User: What surface does this antibody Fv cover on its target, an acyl carrier protein from Actinomycetes?

Target: MTSPHTVEHTVLTVLSQILATTADDLRANPVLANYEWDSYSSLEALAQLESDLGIRFDLRAFNAASTVDDVIALAA

Starting design: VH: QVQLQQSGAELVKPGASVKLSCTPSGFSVTDYDMQWVKQRPEQGLEWIGRIDVGNNVIKYDPKFQGKATITADTSSNTAYLQLSSLTSEDTAVYYCASMKIDIEDLTIETYWGQGTTVTVSS VL: DIEMTQSPSSLGVSVGEKVTMSCKSSQNLFQSVLKKNFLAWYQQKPGQSPKLLIYWASTRASGVPDRFTGTGSGTDFTLTISSVKAEDLAVYYCQQFYSGILTFGAGTKLELK

Model: It covers an acidic loop, Glu36 to Asp38, and a helical face bearing Tyr40, Leu43, Ala47, Arg60 and Asn63. Numbering runs sequentially along each chain, not by an antibody scheme. All complexes here are modeled, and all binding outcomes are predicted rather than measured.

User: Heavy-chain Asp52, Asn55 and Val57 face target Asp38, with Asn55 also touching Trp37 and Val57 touching Glu36. Is D52Y with N55I and V57E beneficial, detrimental or neutral?

Model: Strongly detrimental, by prediction. No reliable pose emerges. Glu57 may repel the acidic loop, but the mutations' effects can't be separated.

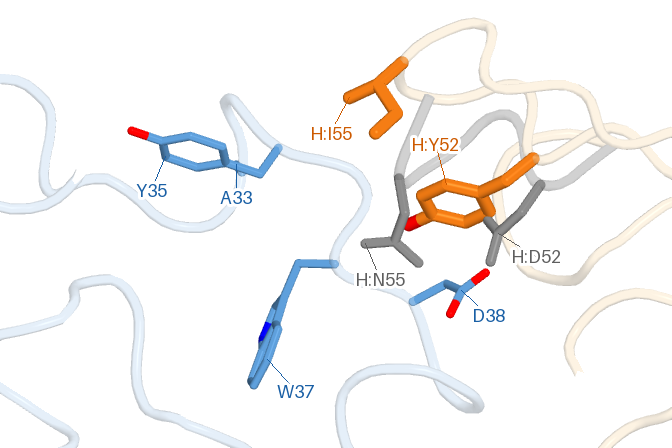
Heavy-chain N55I and D52Y overlaid on the earlier pose near target Trp37 and Asp38, with old side chains gray, new ones orange and target residues blue. These views use one predicted model apiece and draw its polar contacts as dashes; some don't hold up in repeat predictions, and the text doesn't count them.

User: Will the target be bound less tightly after heavy-chain D52K, replacing that acid beside target Asp38?

Model: Yes, less tightly in the prediction. Lys52 touches Asp38 without forming a salt bridge, while heavy-chain Asn55 and Val57 lose hold of it. Lysine may displace its neighbors.

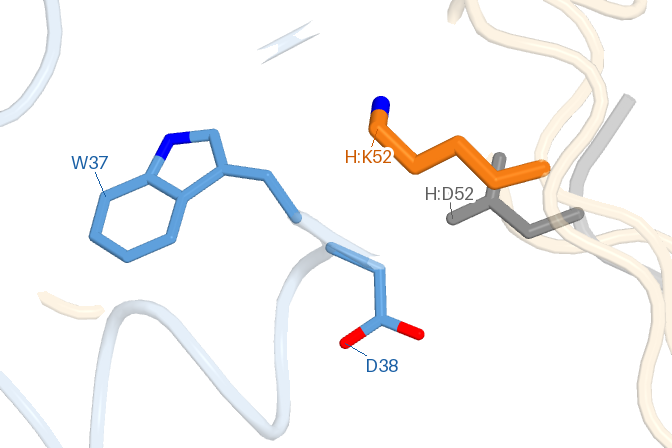
Heavy-chain D52K with target Trp37 and Asp38.

User: Heavy-chain Arg50 salt-bridges target Asp38 and touches Tyr40. Heavy-chain Ile103 meets target Ser39, Leu43 and Asn63, and light-chain Gln31 meets target Ala47. Would a variant with R50I, I103F and Q31F bind better or worse?

Model: Far worse, as predicted, with no dependable pose. Isoleucine cannot form that salt bridge, though either phenylalanine could also contribute.

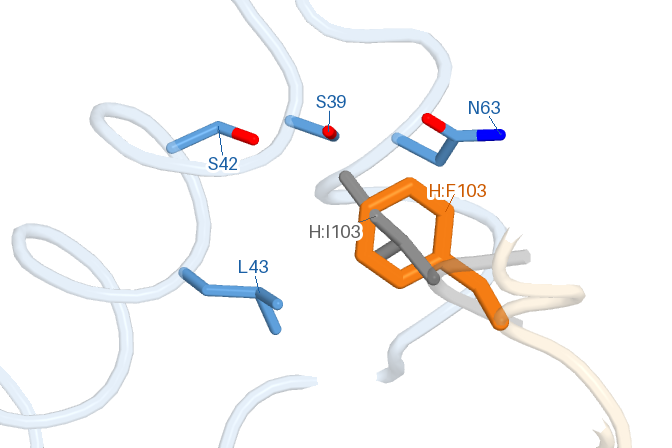
Heavy-chain I103F overlaid on the earlier pose near target Ser39, Leu43 and Asn63.

User: How would you label heavy-chain R50K, I103G and L106I? The first two have those same contacts, and Leu106 grazes target Leu43.

Model: Strongly detrimental in the model, which cannot place the complex confidently. Lysine keeps the charge but may miss arginine's geometry, and glycine gives up packing.

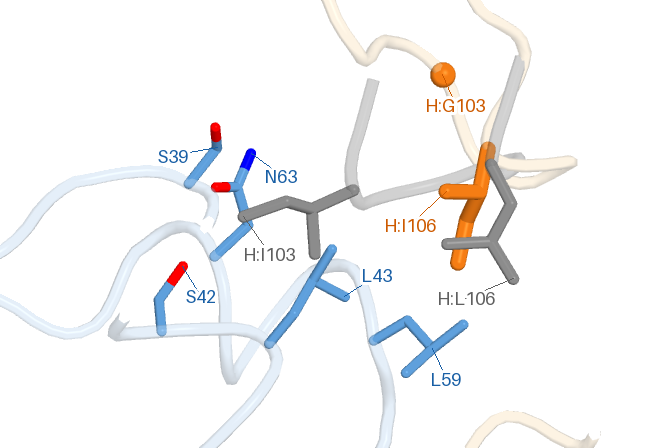
Heavy-chain I103G and L106I overlaid on the earlier pose near target Leu43 and Asn63.

User: Does heavy-chain D52E, lengthening the acid next to target Asp38, loosen binding?

Model: No, predicted binding tightens, and this becomes the working design. Glu52 hydrogen-bonds to target Ser39's side chain and backbone, so the extra reach apparently outweighs the nearby like charge. Heavy-chain Lys59 gains a salt bridge to target Asp38, while heavy-chain Glu104 loses one to target Arg60.

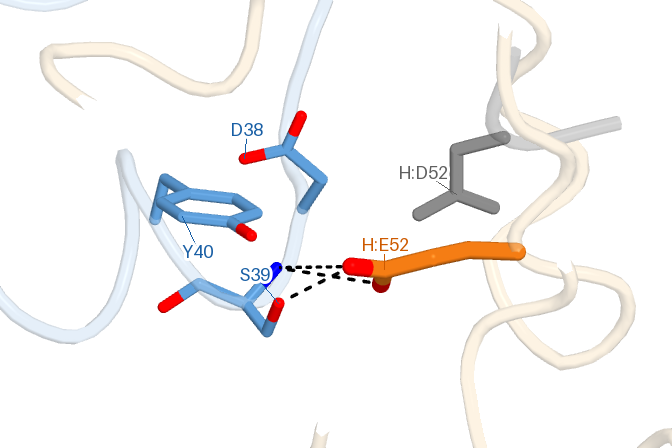
Heavy-chain D52E with target Asp38, Ser39 and Tyr40.

User: Light-chain Tyr98 has no steady target contact. Is Y98F better or worse than the working design?

Model: Neither; predicted binding is about the same, so it isn't kept. Phe98 also stays clear, suggesting the hydroxyl matters little here.

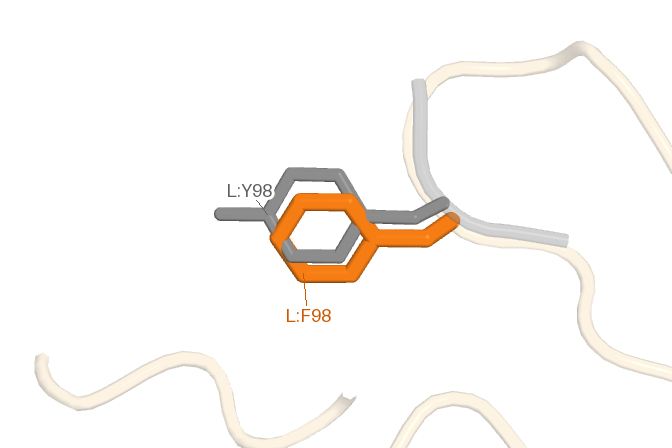
Light-chain Y98F, with no target residue close enough to draw.

User: Choose a label for heavy-chain R50M, at the arginine contacting target Asp38 and Tyr40.

Model: Detrimental, by prediction. Methionine touches both but forms no salt bridge. Heavy-chain Asp33 and Gln35 gain hydrogen bonds to target Tyr40, apparently too little to replace the charge pair.

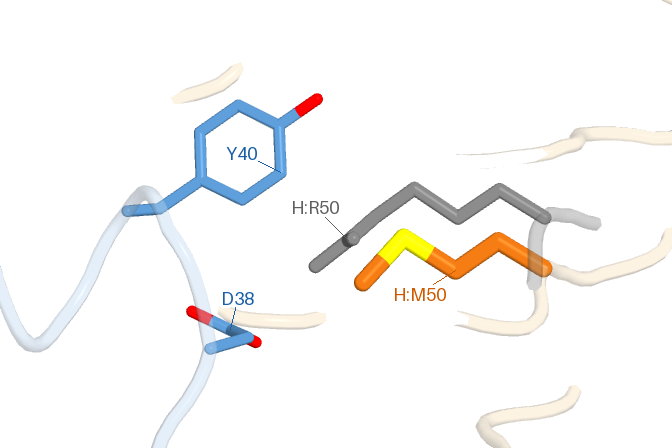
Heavy-chain R50M with target Asp38 and Tyr40.

User: Light-chain Leu34 rests against target Leu43 and Ala47. Will L34M weaken binding?

Model: No, expected binding is about equal, and leucine stays. Methionine keeps both contacts, so either nonpolar side chain seems adequate.

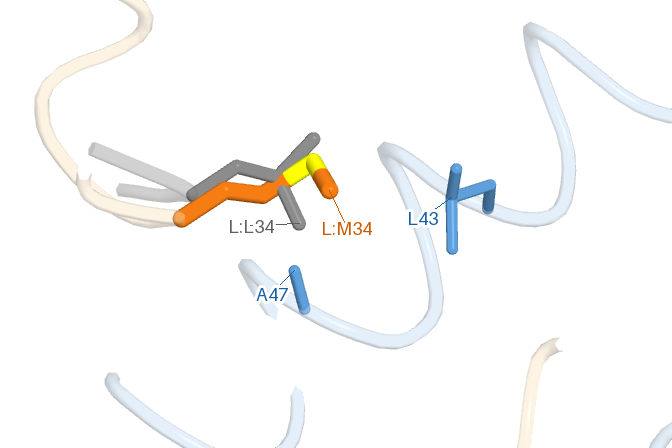
Light-chain L34M with target Leu43 and Ala47.

User: Heavy-chain Arg50, Asn55 and Lys59 all contact target Asp38, and Lys59 also pairs with Glu36. I'm considering ordering R50A with N55I and K59N. Better or worse?

Model: Much worse in the prediction, with no trustworthy pose. Removing both positive charges probably leaves the acidic loop without partners.

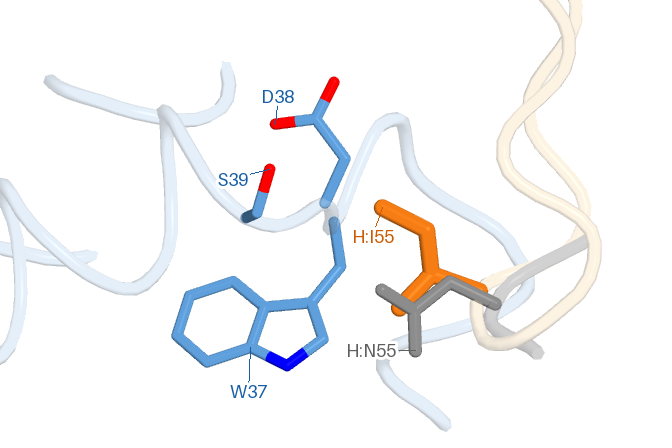
Heavy-chain N55I overlaid on the earlier pose near target Trp37, Asp38 and Ser39.

User: Heavy-chain Glu52 bonds to target Ser39, and heavy-chain Ile103 now meets target Leu43, Leu46 and Leu59. Light-chain Val33 touches target Ala47 and Gln48. Which label fits E52N, I103Y and V33Q together?

Model: Strongly detrimental, as modeled, and the pose is uncertain. Asparagine may fall short of Ser39 and tyrosine may crowd the leucines, but neither effect is isolated.

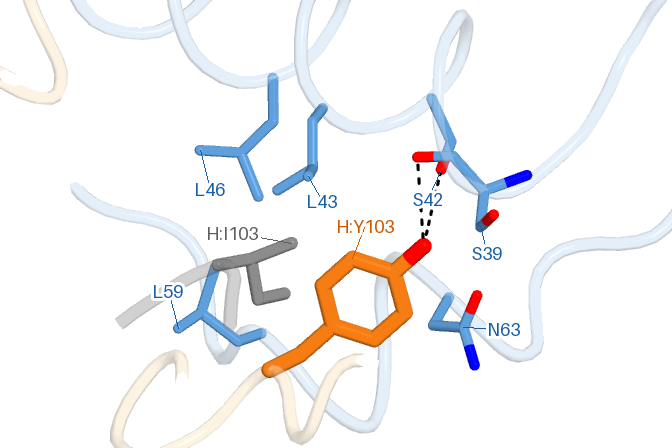
Heavy-chain I103Y with target Leu43, Leu46 and Leu59.

User: Light-chain Gly100 only brushes target Tyr40. Is binding less tight after G100R?

Model: Yes, predicted binding drops. Arginine merely skims target Glu36 and Ser41, and heavy-chain Lys59 loses its bridge to target Asp38. A side chain here may disturb the fit.

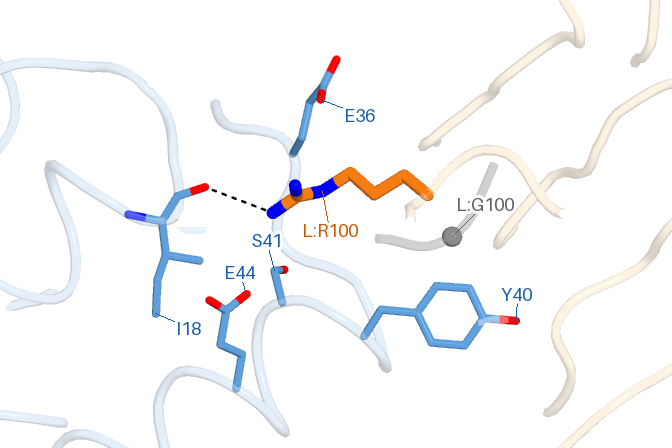
Light-chain G100R with target Glu36, Tyr40 and Ser41.

User: Light-chain Ser32 lacks a steady target contact. Does the S32R variant bind better or worse?

Model: Neither, by prediction, and it isn't adopted. Arginine finds no lasting partner either, which probably explains the tie.

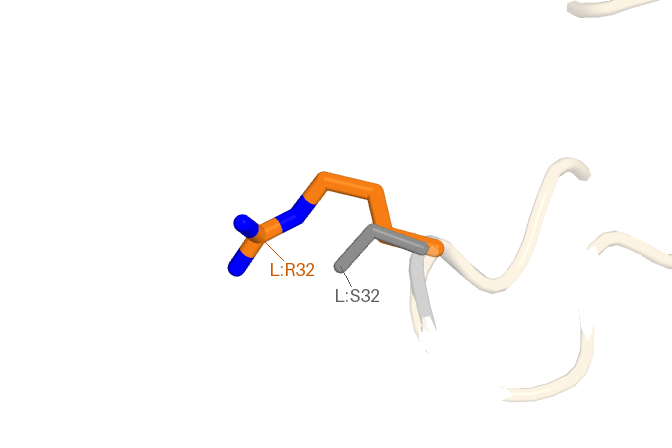
Light-chain S32R, with no target residue close enough to draw.

User: Is light-chain G100N, at that glycine by target Tyr40, beneficial, detrimental or neutral?

Model: Strongly detrimental in the prediction. Asparagine grazes target Glu36 and Asp38, and the same Lys59 bridge disappears, although heavy-chain Asp33 gains a hydrogen bond to target Tyr40. The loop may need glycine's smallness or flexibility. The contacts don't explain why asparagine costs more than arginine.

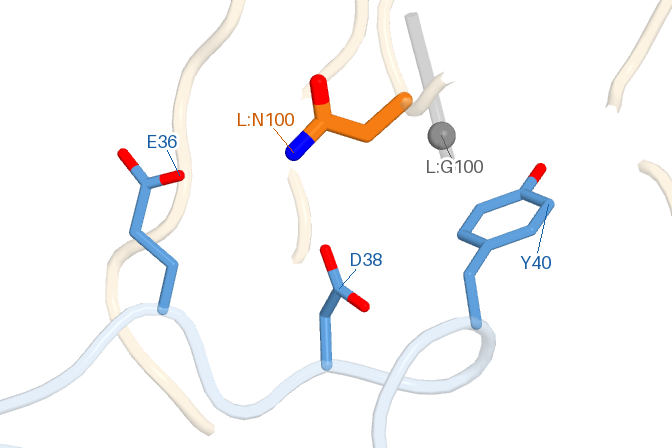
Light-chain G100N with target Glu36, Asp38 and Tyr40.

User: Will heavy-chain E52Y, replacing the glutamate bonded to target Ser39, loosen the grip?

Model: Yes, the modeled grip is weaker. Tyrosine lies against target Asp38 but loses both Ser39 hydrogen bonds. Since lysine also fared poorly here, length alone seems insufficient without a well-placed acceptor.

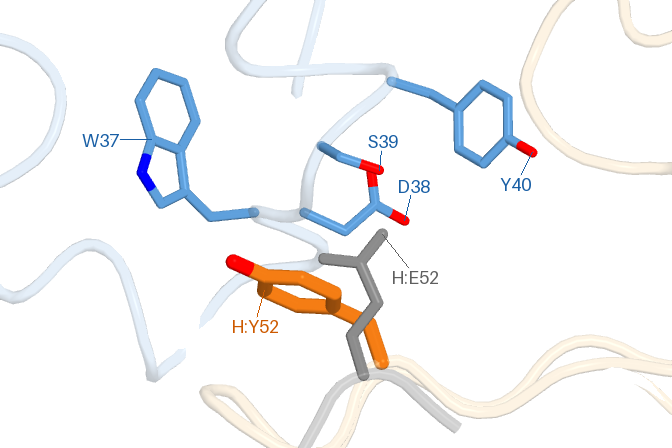
Heavy-chain E52Y with target Asp38 and Ser39.

User: Light-chain Leu102 now makes only glancing contact with target Tyr40. Would L102Y bind better or worse?

Model: Better; predicted binding improves, and it joins the working design. Tyr102 packs against and hydrogen-bonds to target Tyr40, which light-chain Phe38 now touches too. The larger, hydroxyl-bearing ring probably fills a loose spot.

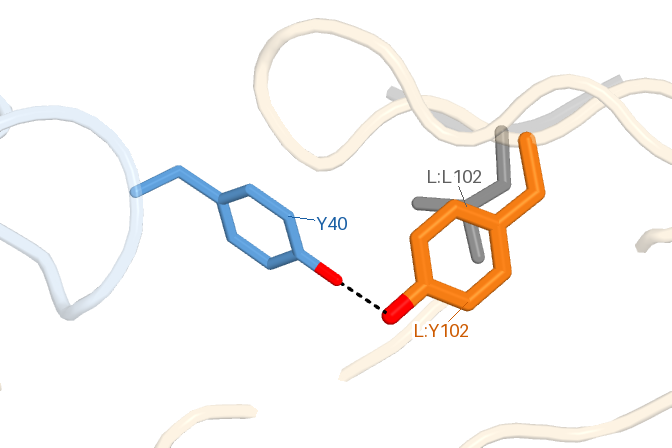
Light-chain L102Y with target Tyr40.

User: Heavy-chain Ile103 now touches target Leu59, while heavy-chain Thr107 and light-chain Tyr98 have no steady target contacts. What label suits I103E, T107I and Y98F together?

Model: Beneficial, by prediction, and all three carry forward. Glu103 lies against target Leu43 and hydrogen-bonds to Asn63. Ile107 stays clear, and Phe98 grazes target Tyr40. Heavy-chain Glu104 regains target Arg60, and light-chain Gln31 bonds to target Leu43's backbone. These gains apparently outweigh losing the Lys59 bridge to target Asp38 and heavy-chain Ile101's packing. Glu103 is a plausible contributor, but isn't tested alone.

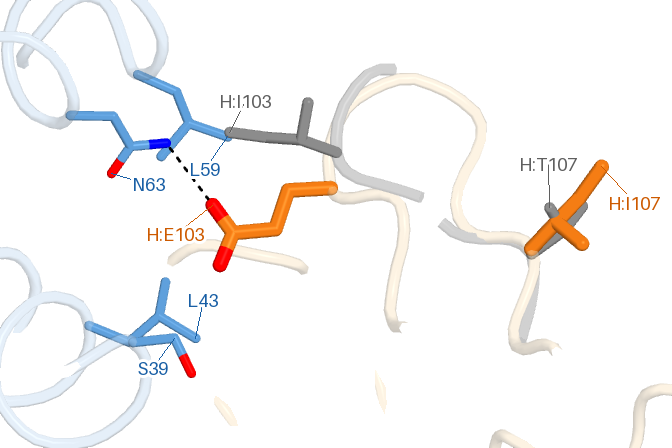
Heavy-chain I103E and T107I near target Leu43 and Asn63, with the old binder overlaid on the new pose.

User: Light-chain Ser32 skims target Ala47, while light-chain Phe98 brushes target Tyr40 and Tyr102 hydrogen-bonds to it. Do S32V, F98Y and Y102F together weaken binding?

Model: Yes, predicted binding falls sharply. Val32 has no steady contact, Tyr98 grazes target Glu44, and Phe102 still touches target Tyr40 but cannot hydrogen-bond. Light-chain Gln31 and heavy-chain Glu104 also lose their bonds to the target. The missing hydroxyl at 102 is a likely factor, though the other mutations may share responsibility.

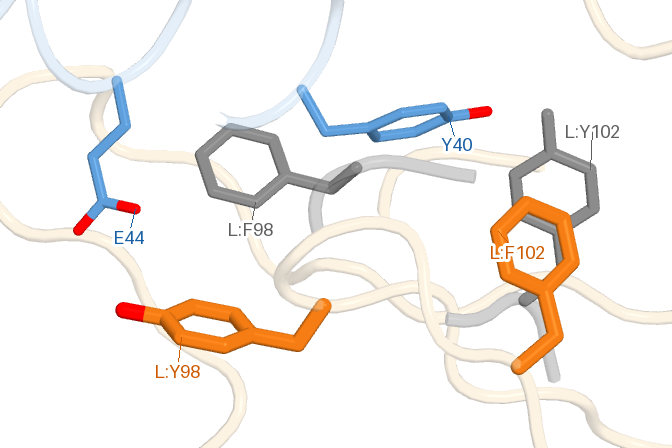
Light-chain Y102F and F98Y with target Tyr40 and Glu44.

User: Which design comes out best, and what does this target want?

Model: The best carries heavy-chain D52E, I103E and T107I with light-chain Y98F and L102Y. It has a confidently modeled interface and is predicted to bind far better than the starting design.

Final design: VH: QVQLQQSGAELVKPGASVKLSCTPSGFSVTDYDMQWVKQRPEQGLEWIGRIEVGNNVIKYDPKFQGKATITADTSSNTAYLQLSSLTSEDTAVYYCASMKIDEEDLIIETYWGQGTTVTVSS VL: DIEMTQSPSSLGVSVGEKVTMSCKSSQNLFQSVLKKNFLAWYQQKPGQSPKLLIYWASTRASGVPDRFTGTGSGTDFTLTISSVKAEDLAVYYCQQFFSGIYTFGAGTKLELK

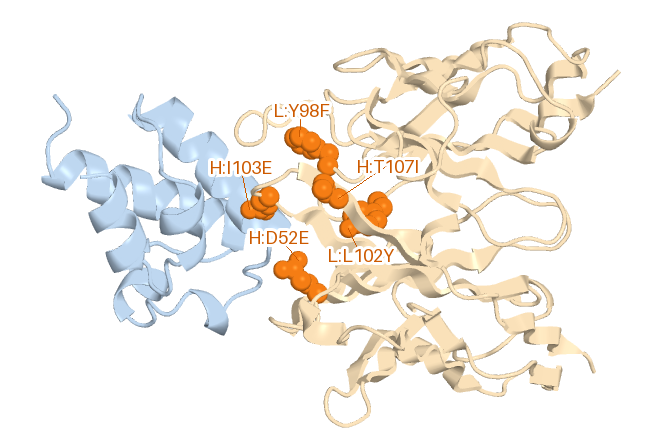
The whole final complex, with the target pale blue, the binder pale orange and side chains that differ from the start as orange spheres.

The predictions favor positive charges facing the target's acidic loop: heavy-chain Arg50 for Asp38 and Lys59 for Glu36. Beside them, heavy-chain 52 suits glutamate, an acceptor that reaches target Ser39. Target Tyr40 favors a ring that also hydrogen-bonds, supplied by light-chain Tyr102.

Along the helices, nonpolar light-chain Val33 and Leu34 cover target Leu43, and light-chain Gln31 bonds to its backbone. Heavy-chain Glu103 and Glu104 meet target Asn63 and Arg60, though their individual contributions are untested.

The predictions argue against removing the charge at heavy-chain 50, putting lysine or tyrosine at heavy-chain 52, or replacing light-chain Gly100 with arginine or asparagine. Single mutations at positions that don't reach the target offer little predicted gain.